# Shaping a minibinder against a nucleotidyltransferase domain

Target sequence: MGISKKYLAENFVPVHFDPERLAAVLKEQLPVVDFCFLMGSAADGIVNAYSDLDLAFYLMGKSSYSFYTQAMEAVRSVVPDVRCDIGILNSAEPIYRFEALKGRLLFARDQERYVTFFSKTCREYESQMFDYERQLKYRRACLATG

Starting binder, 89 residues: MPEELEKLLKEARKKSGGNFEEQIKLFIKAIKKLRKKKGRSGRLSEEEIDQILKIFLKVKLESSQSNNKDLPDQYREMRRLLEKVFLKE

Predicted complex (target, then binder):
Amino acid sequence: MGISKKYLAENFVPVHFDPERLAAVLKEQLPVVDFCFLMGSAADGIVNAYSDLDLAFYLMGKSSYSFYTQAMEAVRSVVPDVRCDIGILNSAEPIYRFEALKGRLLFARDQERYVTFFSKTCREYESQMFDYERQLKYRRACLATG
Amino acid sequence: MPEELEKLLKEARKKSGGNFEEQIKLFIKAIKKLRKKKGRSGRLSEEEIDQILKIFLKVKLESSQSNNKDLPDQYREMRRLLEKVFLKE
């Protein structure tokens, strides 16, 4: 047997971490972040096998290339040996922003800005889903005439 | 009176015991009661509904220490119901 089972299993044990510790470190080390979320299973403090640690950030200013490096280094200081997937909410599509709202809010520097973002995202999400449903309706109508 | 509404919504949240359907019923009832106390209008503008929703979020976030899996959908349902009850009918 040329290939052993060790290639398939050894590094896929779920990693546990403390989301509140992560929130404190991110808040201190990343002053440009207004609020941010853990998405998916990471919201419960667990990074599952085959998954990255998914974070979504809303920035008070323009993002730069150095932001991603700084954010990943800050995460690594709390959750070593886990890959991060970092999203920026400021210009993201409403569907992605809506999914972030379902996540765990790690911190928000200003509740009013967060609530404004929440409200805007929900309105834009509904508008996008209405357009999507309308397109599906046209597609079904075309099939029915066939 | 944002503070009065906030207090009533906190009381409704406690009474509902985490049941969102009961919570929504109590929220709508509280809003109707407060408006009747102020002697005015069966309708709300979209801006007034947005203000109520901001208070709703404030109340929900102050009580939550867990993730918000259901919160965006609850917000949307609350808005839909406020619009149905107060904006159009």

The target is a polymerase beta nucleotidyltransferase domain-containing protein from the PVC group. The binder's third and fourth helices meet a mostly helical site, with hydrophobic F98, L101, V115 and F118 beside polar S119 and charged R123 and E126. Throughout, residues numbered 98 or higher are the target's, and lower numbers are the binder's.

All structures and binding effects here come from computation, not experiment. Each mutant is compared with the parent sequence, the best design so far.

## Helix 3 against the target

Q: What does D50->A do?

A: The mutant is a better predicted binder and becomes the parent sequence. D50 forms a salt bridge with the target's R123, whereas alanine makes no steady contact. The contacts do not explain the gain, but the exposed charge pair appears dispensable.

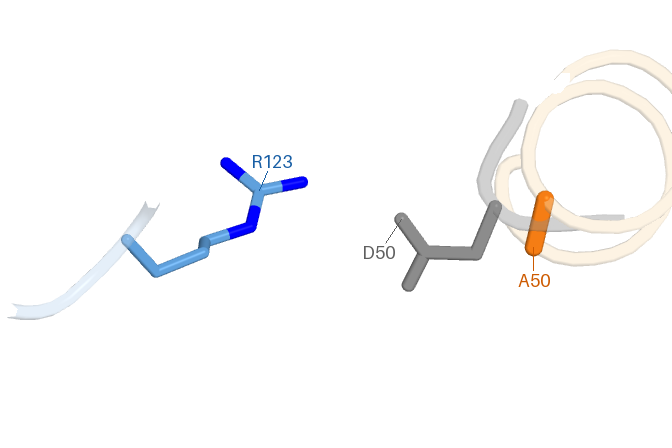
D50->A beside R123, with the old side chain gray, the new one orange and target residues blue. In every panel, a dashed line is a polar contact in that particular model; the text counts only contacts that most of the models share.

Q: How does L57->F fare?

A: It ranks far lower. Leucine rests against V115 and F118, while phenylalanine keeps only F118. Other helix 3 residues gain contacts, but K69 loses its backbone hydrogen bond to K102, and Y75 its hydrogen bond to S119. The larger ring may disturb how helix 4 sits.

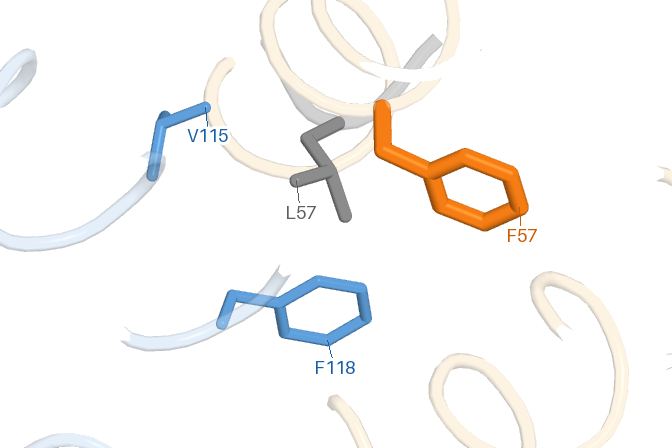
L57->F with the target's V115 and F118.

Q: What about L57->A with K58->F?

A: The predicted effect is strongly negative, and no reliable bound arrangement emerges. Alanine probably cannot fill leucine's place against V115 and F118, while phenylalanine adds bulk where K58 only grazes Q111. Either could be responsible.

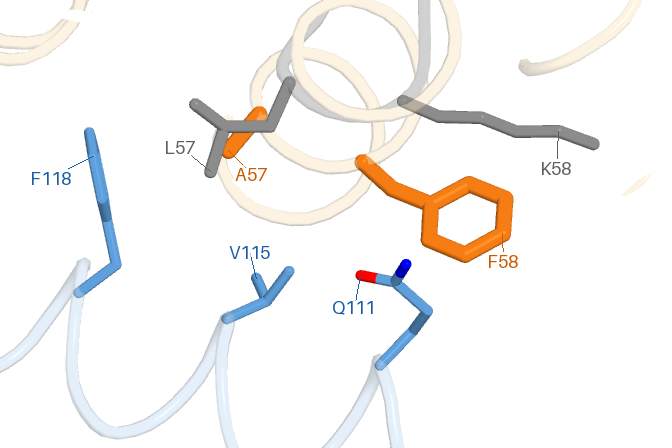
L57->A and K58->F with the target's Q111, V115 and F118.

## The hydrophobic patch around F118

Q: What follows from L61->A, L71->F and P72->S?

A: This mutant is expected to be a much weaker binder, and its placement is uncertain. In the parent sequence, L61 contacts Y114, L71 contacts F118, and P72 nestles among F98, L101, K102 and F118. Shrinking one, enlarging another and making the third polar plausibly spoils this nonpolar fit.

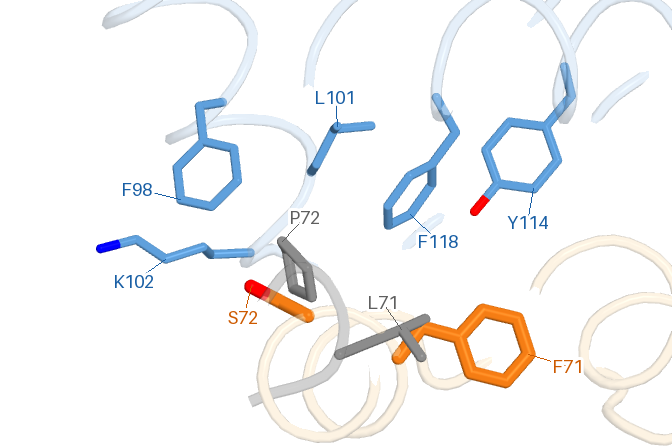
P72->S and L71->F with the target's F98, L101, K102, Y114 and F118.

Q: How does L57->I with Y75->S compare?

A: It ranks much lower, with no dependable docking. Y75 lies against F118, S119 and C122 and hydrogen-bonds to S119. Serine retains a hydroxyl but lacks the ring's reach and surface, though isoleucine's different branching at 57 could also matter.

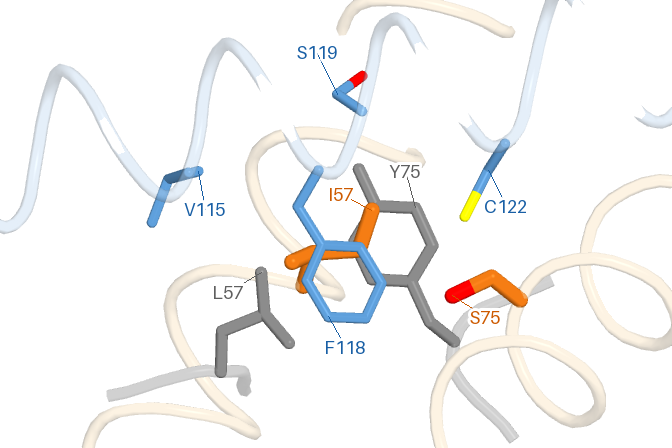
L57->I and Y75->S with the target's V115, F118, S119 and C122.

Q: What happens with K69->Q, P72->W and Y75->W?

A: The combination is predicted to weaken binding greatly, leaving the complex poorly defined. K69 bonds to K102 through its backbone, which glutamine could also do. Crowding by the tryptophans near F118 is therefore a likelier cause, though untested separately.

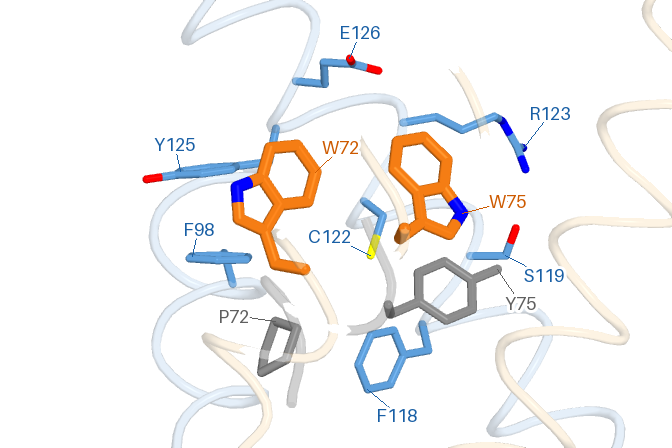
P72->W and Y75->W with target residues including F98, F118 and C122.

Q: And L57->F, N68->Y and P72->W?

A: This is a far poorer predicted binder, without a trustworthy placement. Rings replace L57, P72 and N68, which only brushes the target around L101 and K102. L57->F is already costly alone, so the result says little about the other mutations.

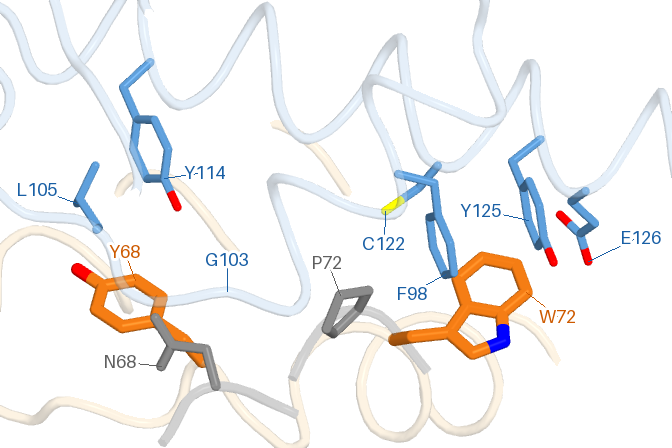
P72->W and N68->Y with target residues including F98, G103, L105 and Y114.

Q: What does L71->V do alone?

A: It ranks far lower. Valine still touches F118, and R80 even gains a salt bridge with E126, so the contacts do not account for the drop. The shorter, β-branched side chain may fit less snugly or suit the helix less well.

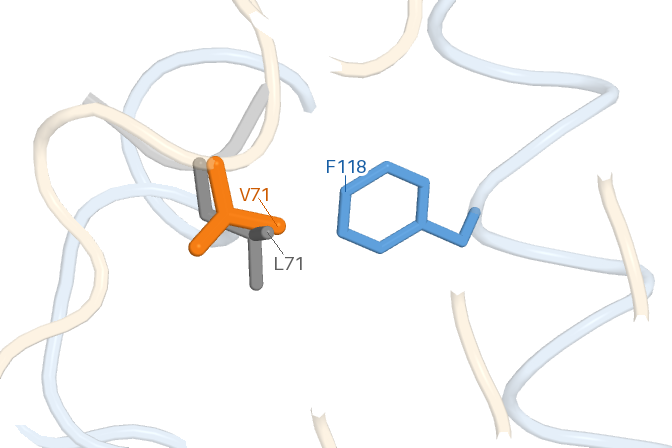
L71->V with the target's F118.

## Helix 4 and residues off the interface

Q: What is the effect of I55->V in helix 3?

A: The ranking is essentially unchanged, and the parent sequence stays. Neither residue makes lasting contact with the target, which probably explains why losing a methyl group matters little.

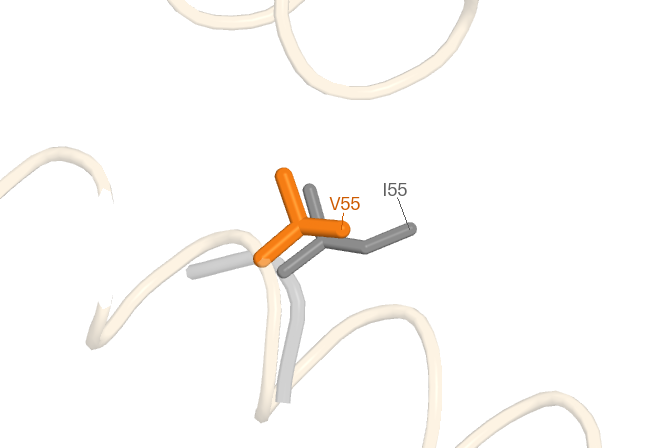
I55->V, with no target residue close enough to draw.

Q: What do L71->D, Y75->F and R79->Q do together?

A: Their predicted effect is strongly negative, and the binder finds no convincing position. Aspartate puts a charge where leucine meets F118, phenylalanine lacks the hydroxyl for bonding to S119, and glutamine cannot keep R79's salt bridge with E126. Their shares cannot be separated.

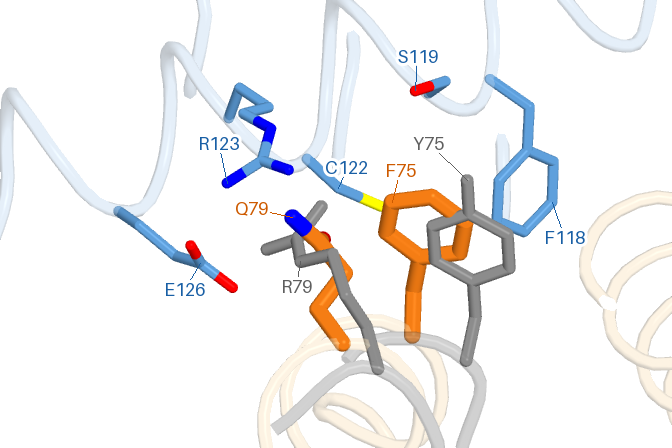
R79->Q and Y75->F laid onto the parent's pose, with the target's F118, S119, C122, R123 and E126.

Q: How does P72->I with Y75->H fare?

A: It is expected to be a stronger binder, and both mutations carry forward. Isoleucine keeps proline's contacts and also reaches C122. Histidine gives up F118 but still touches C122 and hydrogen-bonds to S119. The binder shifts, losing K69's backbone bond to K102 while N68 gains one to the backbone of L101. Better filling of the hydrophobic patch may help, but neither mutation is tested alone.

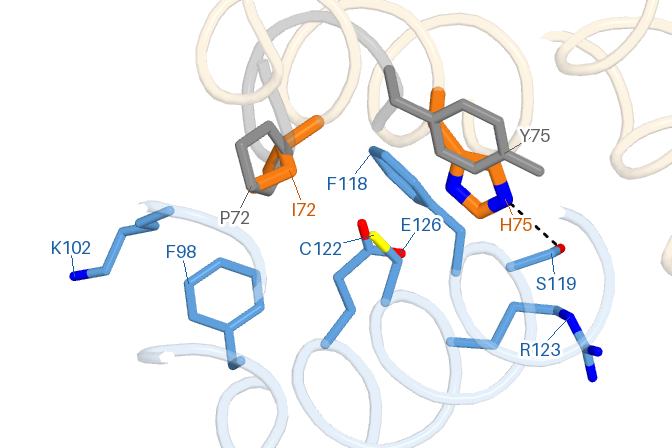
P72->I and Y75->H with target residues including F98, F118, S119 and C122.

Q: What about E3->K in helix 1 with I55->V?

A: The predicted effect is neutral, so neither is kept. Both positions lack steady target contacts before and after, consistent with even a charge reversal making little difference.

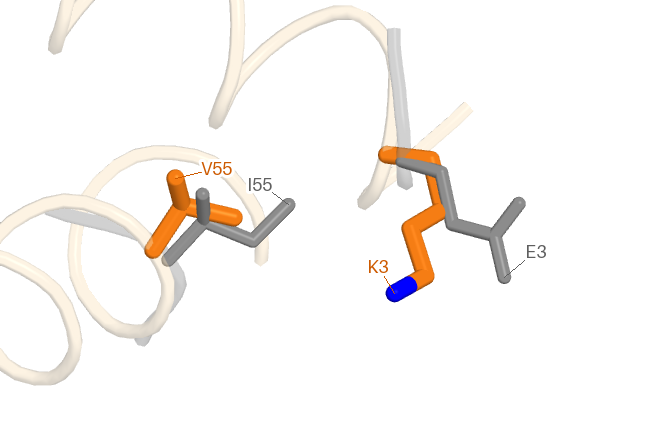
E3->K and I55->V, with no target residue close enough to draw.

## The surface from V115 to E126

Q: What comes of L8->A, K54->V and L57->V?

A: The mutant ranks higher and becomes the parent sequence. Position 8, in helix 1, stays off the interface. K54 lies against V115 and T116, which valine only skims. V57 holds V115 and F118 but releases S119. Meanwhile K58 gains V115, and H75 gains R123 and a hydrogen bond to E126, although I72 loses C122. Smaller side chains may let the helices settle more favorably, but the credit belongs to the set.

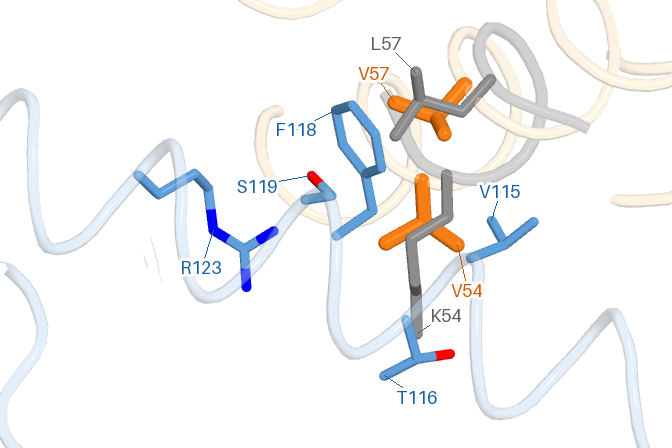
L57->V and K54->V with the target's V115, T116, F118, S119 and R123.

Q: How do D73->E, H75->F and R79->W compare?

A: Together they are predicted to weaken binding sharply. Position 73 remains out of contact. F75 preserves histidine's packing but cannot hydrogen-bond to S119 or E126. W79 lies against R123 and E126, without arginine's salt bridge to E126 or its hydrogen bonds to S127 and the R123 backbone. Although R76 gains a salt bridge with E126, nonpolar rings seem a poor match for this polar surface.

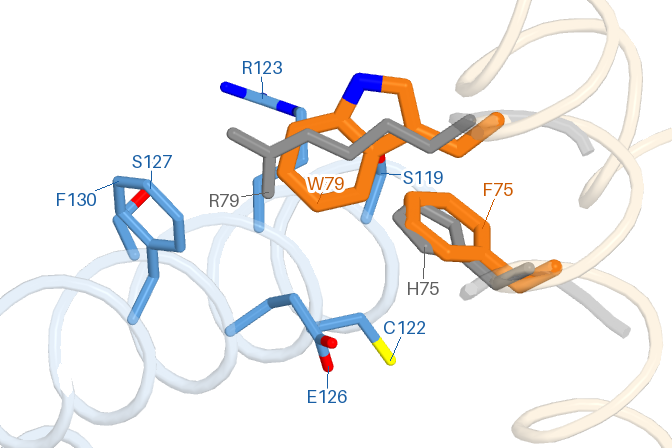
H75->F and R79->W with target residues including S119, R123, E126 and S127.

Q: What does R79->S do alone?

A: It ranks about level and is not adopted. Serine loses all of arginine's contacts, and H75 loses its bond to E126, but R80 forms a salt bridge with E126 that may compensate. This suggests that the previous mutant's drop owes more to F75 or tryptophan's bulk than to losing R79.

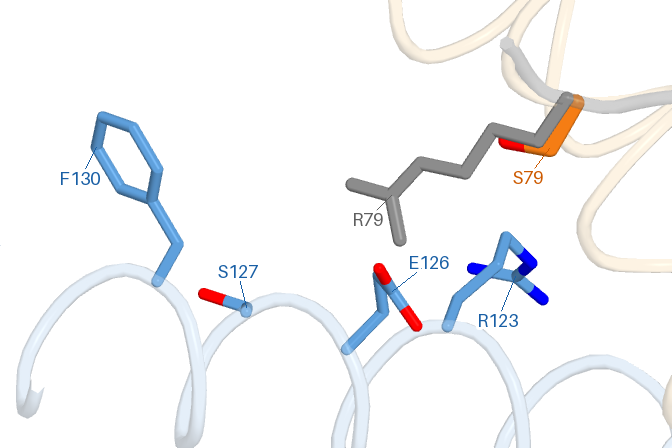
R79->S with the target's R123, E126, S127 and F130.

Q: What about V54->T with L71->F?

A: The mutant is a poorer predicted binder. Threonine skims the same surface as valine, F71 still meets F118, and V57 gains S119. These contacts offer no clear explanation, though a preference for leucine's shape at 71 would also fit L71->V.

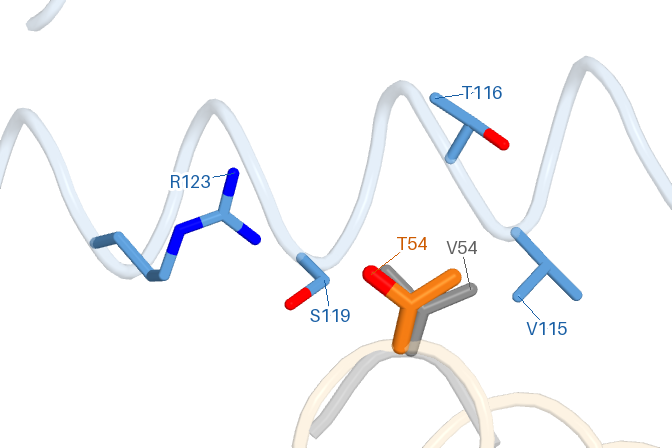
V54->T with the target's V115, T116, S119 and R123.

Q: What follows from L53->D, K69->G and I72->W?

A: It ranks far lower, with no credible bound arrangement. L53 lies against R123, K69 against K102, and I72 in the patch around F98 and F118. Aspartate sacrifices nonpolar surface, glycine can loosen a helix, and tryptophan may overfill the patch. Any of these could contribute.

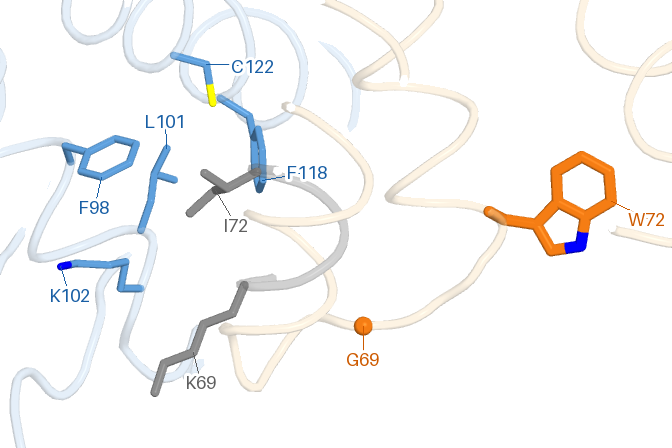
I72->W and K69->G laid onto the parent's pose, with the target's F98, L101, K102, F118 and C122.

Q: How does A50->V with H75->R fare?

A: It is expected to be a much weaker binder, and its docking is unreliable. In this parent sequence, A50 and H75 both touch R123. Valine adds bulk there, while arginine brings a like charge and may be too long to reproduce histidine's bonds to S119 and E126.

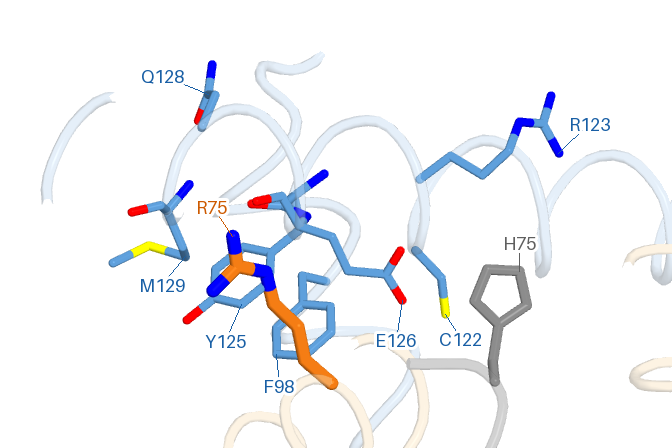
H75->R laid onto the parent's pose, with target residues including C122, R123 and E126.

## The resulting design

The best design overall: MPEELEKALKEARKKSGGNFEEQIKLFIKAIKKLRKKKGRSGRLSEEEIAQILVIFVKVKLESSQSNNKDLIDQHREMRRLLEKVFLKE

It carries L8->A, D50->A, K54->V, L57->V, P72->I and Y75->H. It ranks far higher than the start, and its interface is predicted with confidence.

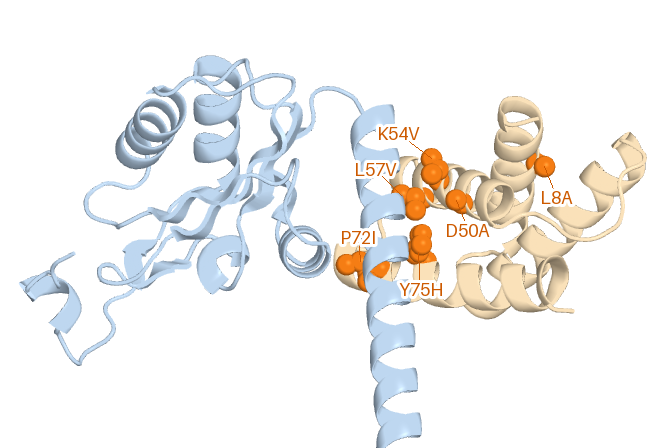
The whole final complex, with the target pale blue, the binder pale orange and side chains that differ from the start as orange spheres.

## What this target wants

The predictions favor moderately sized aliphatic side chains around the target's F118: valine at binder position 57, leucine at 71 and isoleucine at 72, with L61 against Y114 and N68 hydrogen-bonding nearby. At 75 they favor histidine, which combines a compact ring with hydrogen bonds to S119 and E126. Beside R123, alanine at 50 does better than aspartate. R79 pairs with E126 but appears replaceable by serine, and positions 3 and 55 tolerate the changes tried.

The clearest mutations to avoid are phenylalanine at 57 and valine at 71, each strongly unfavorable alone. Tryptophan at 72, and serine, phenylalanine, tryptophan or arginine at 75, also appear only in much poorer predicted binders, though always alongside other mutations.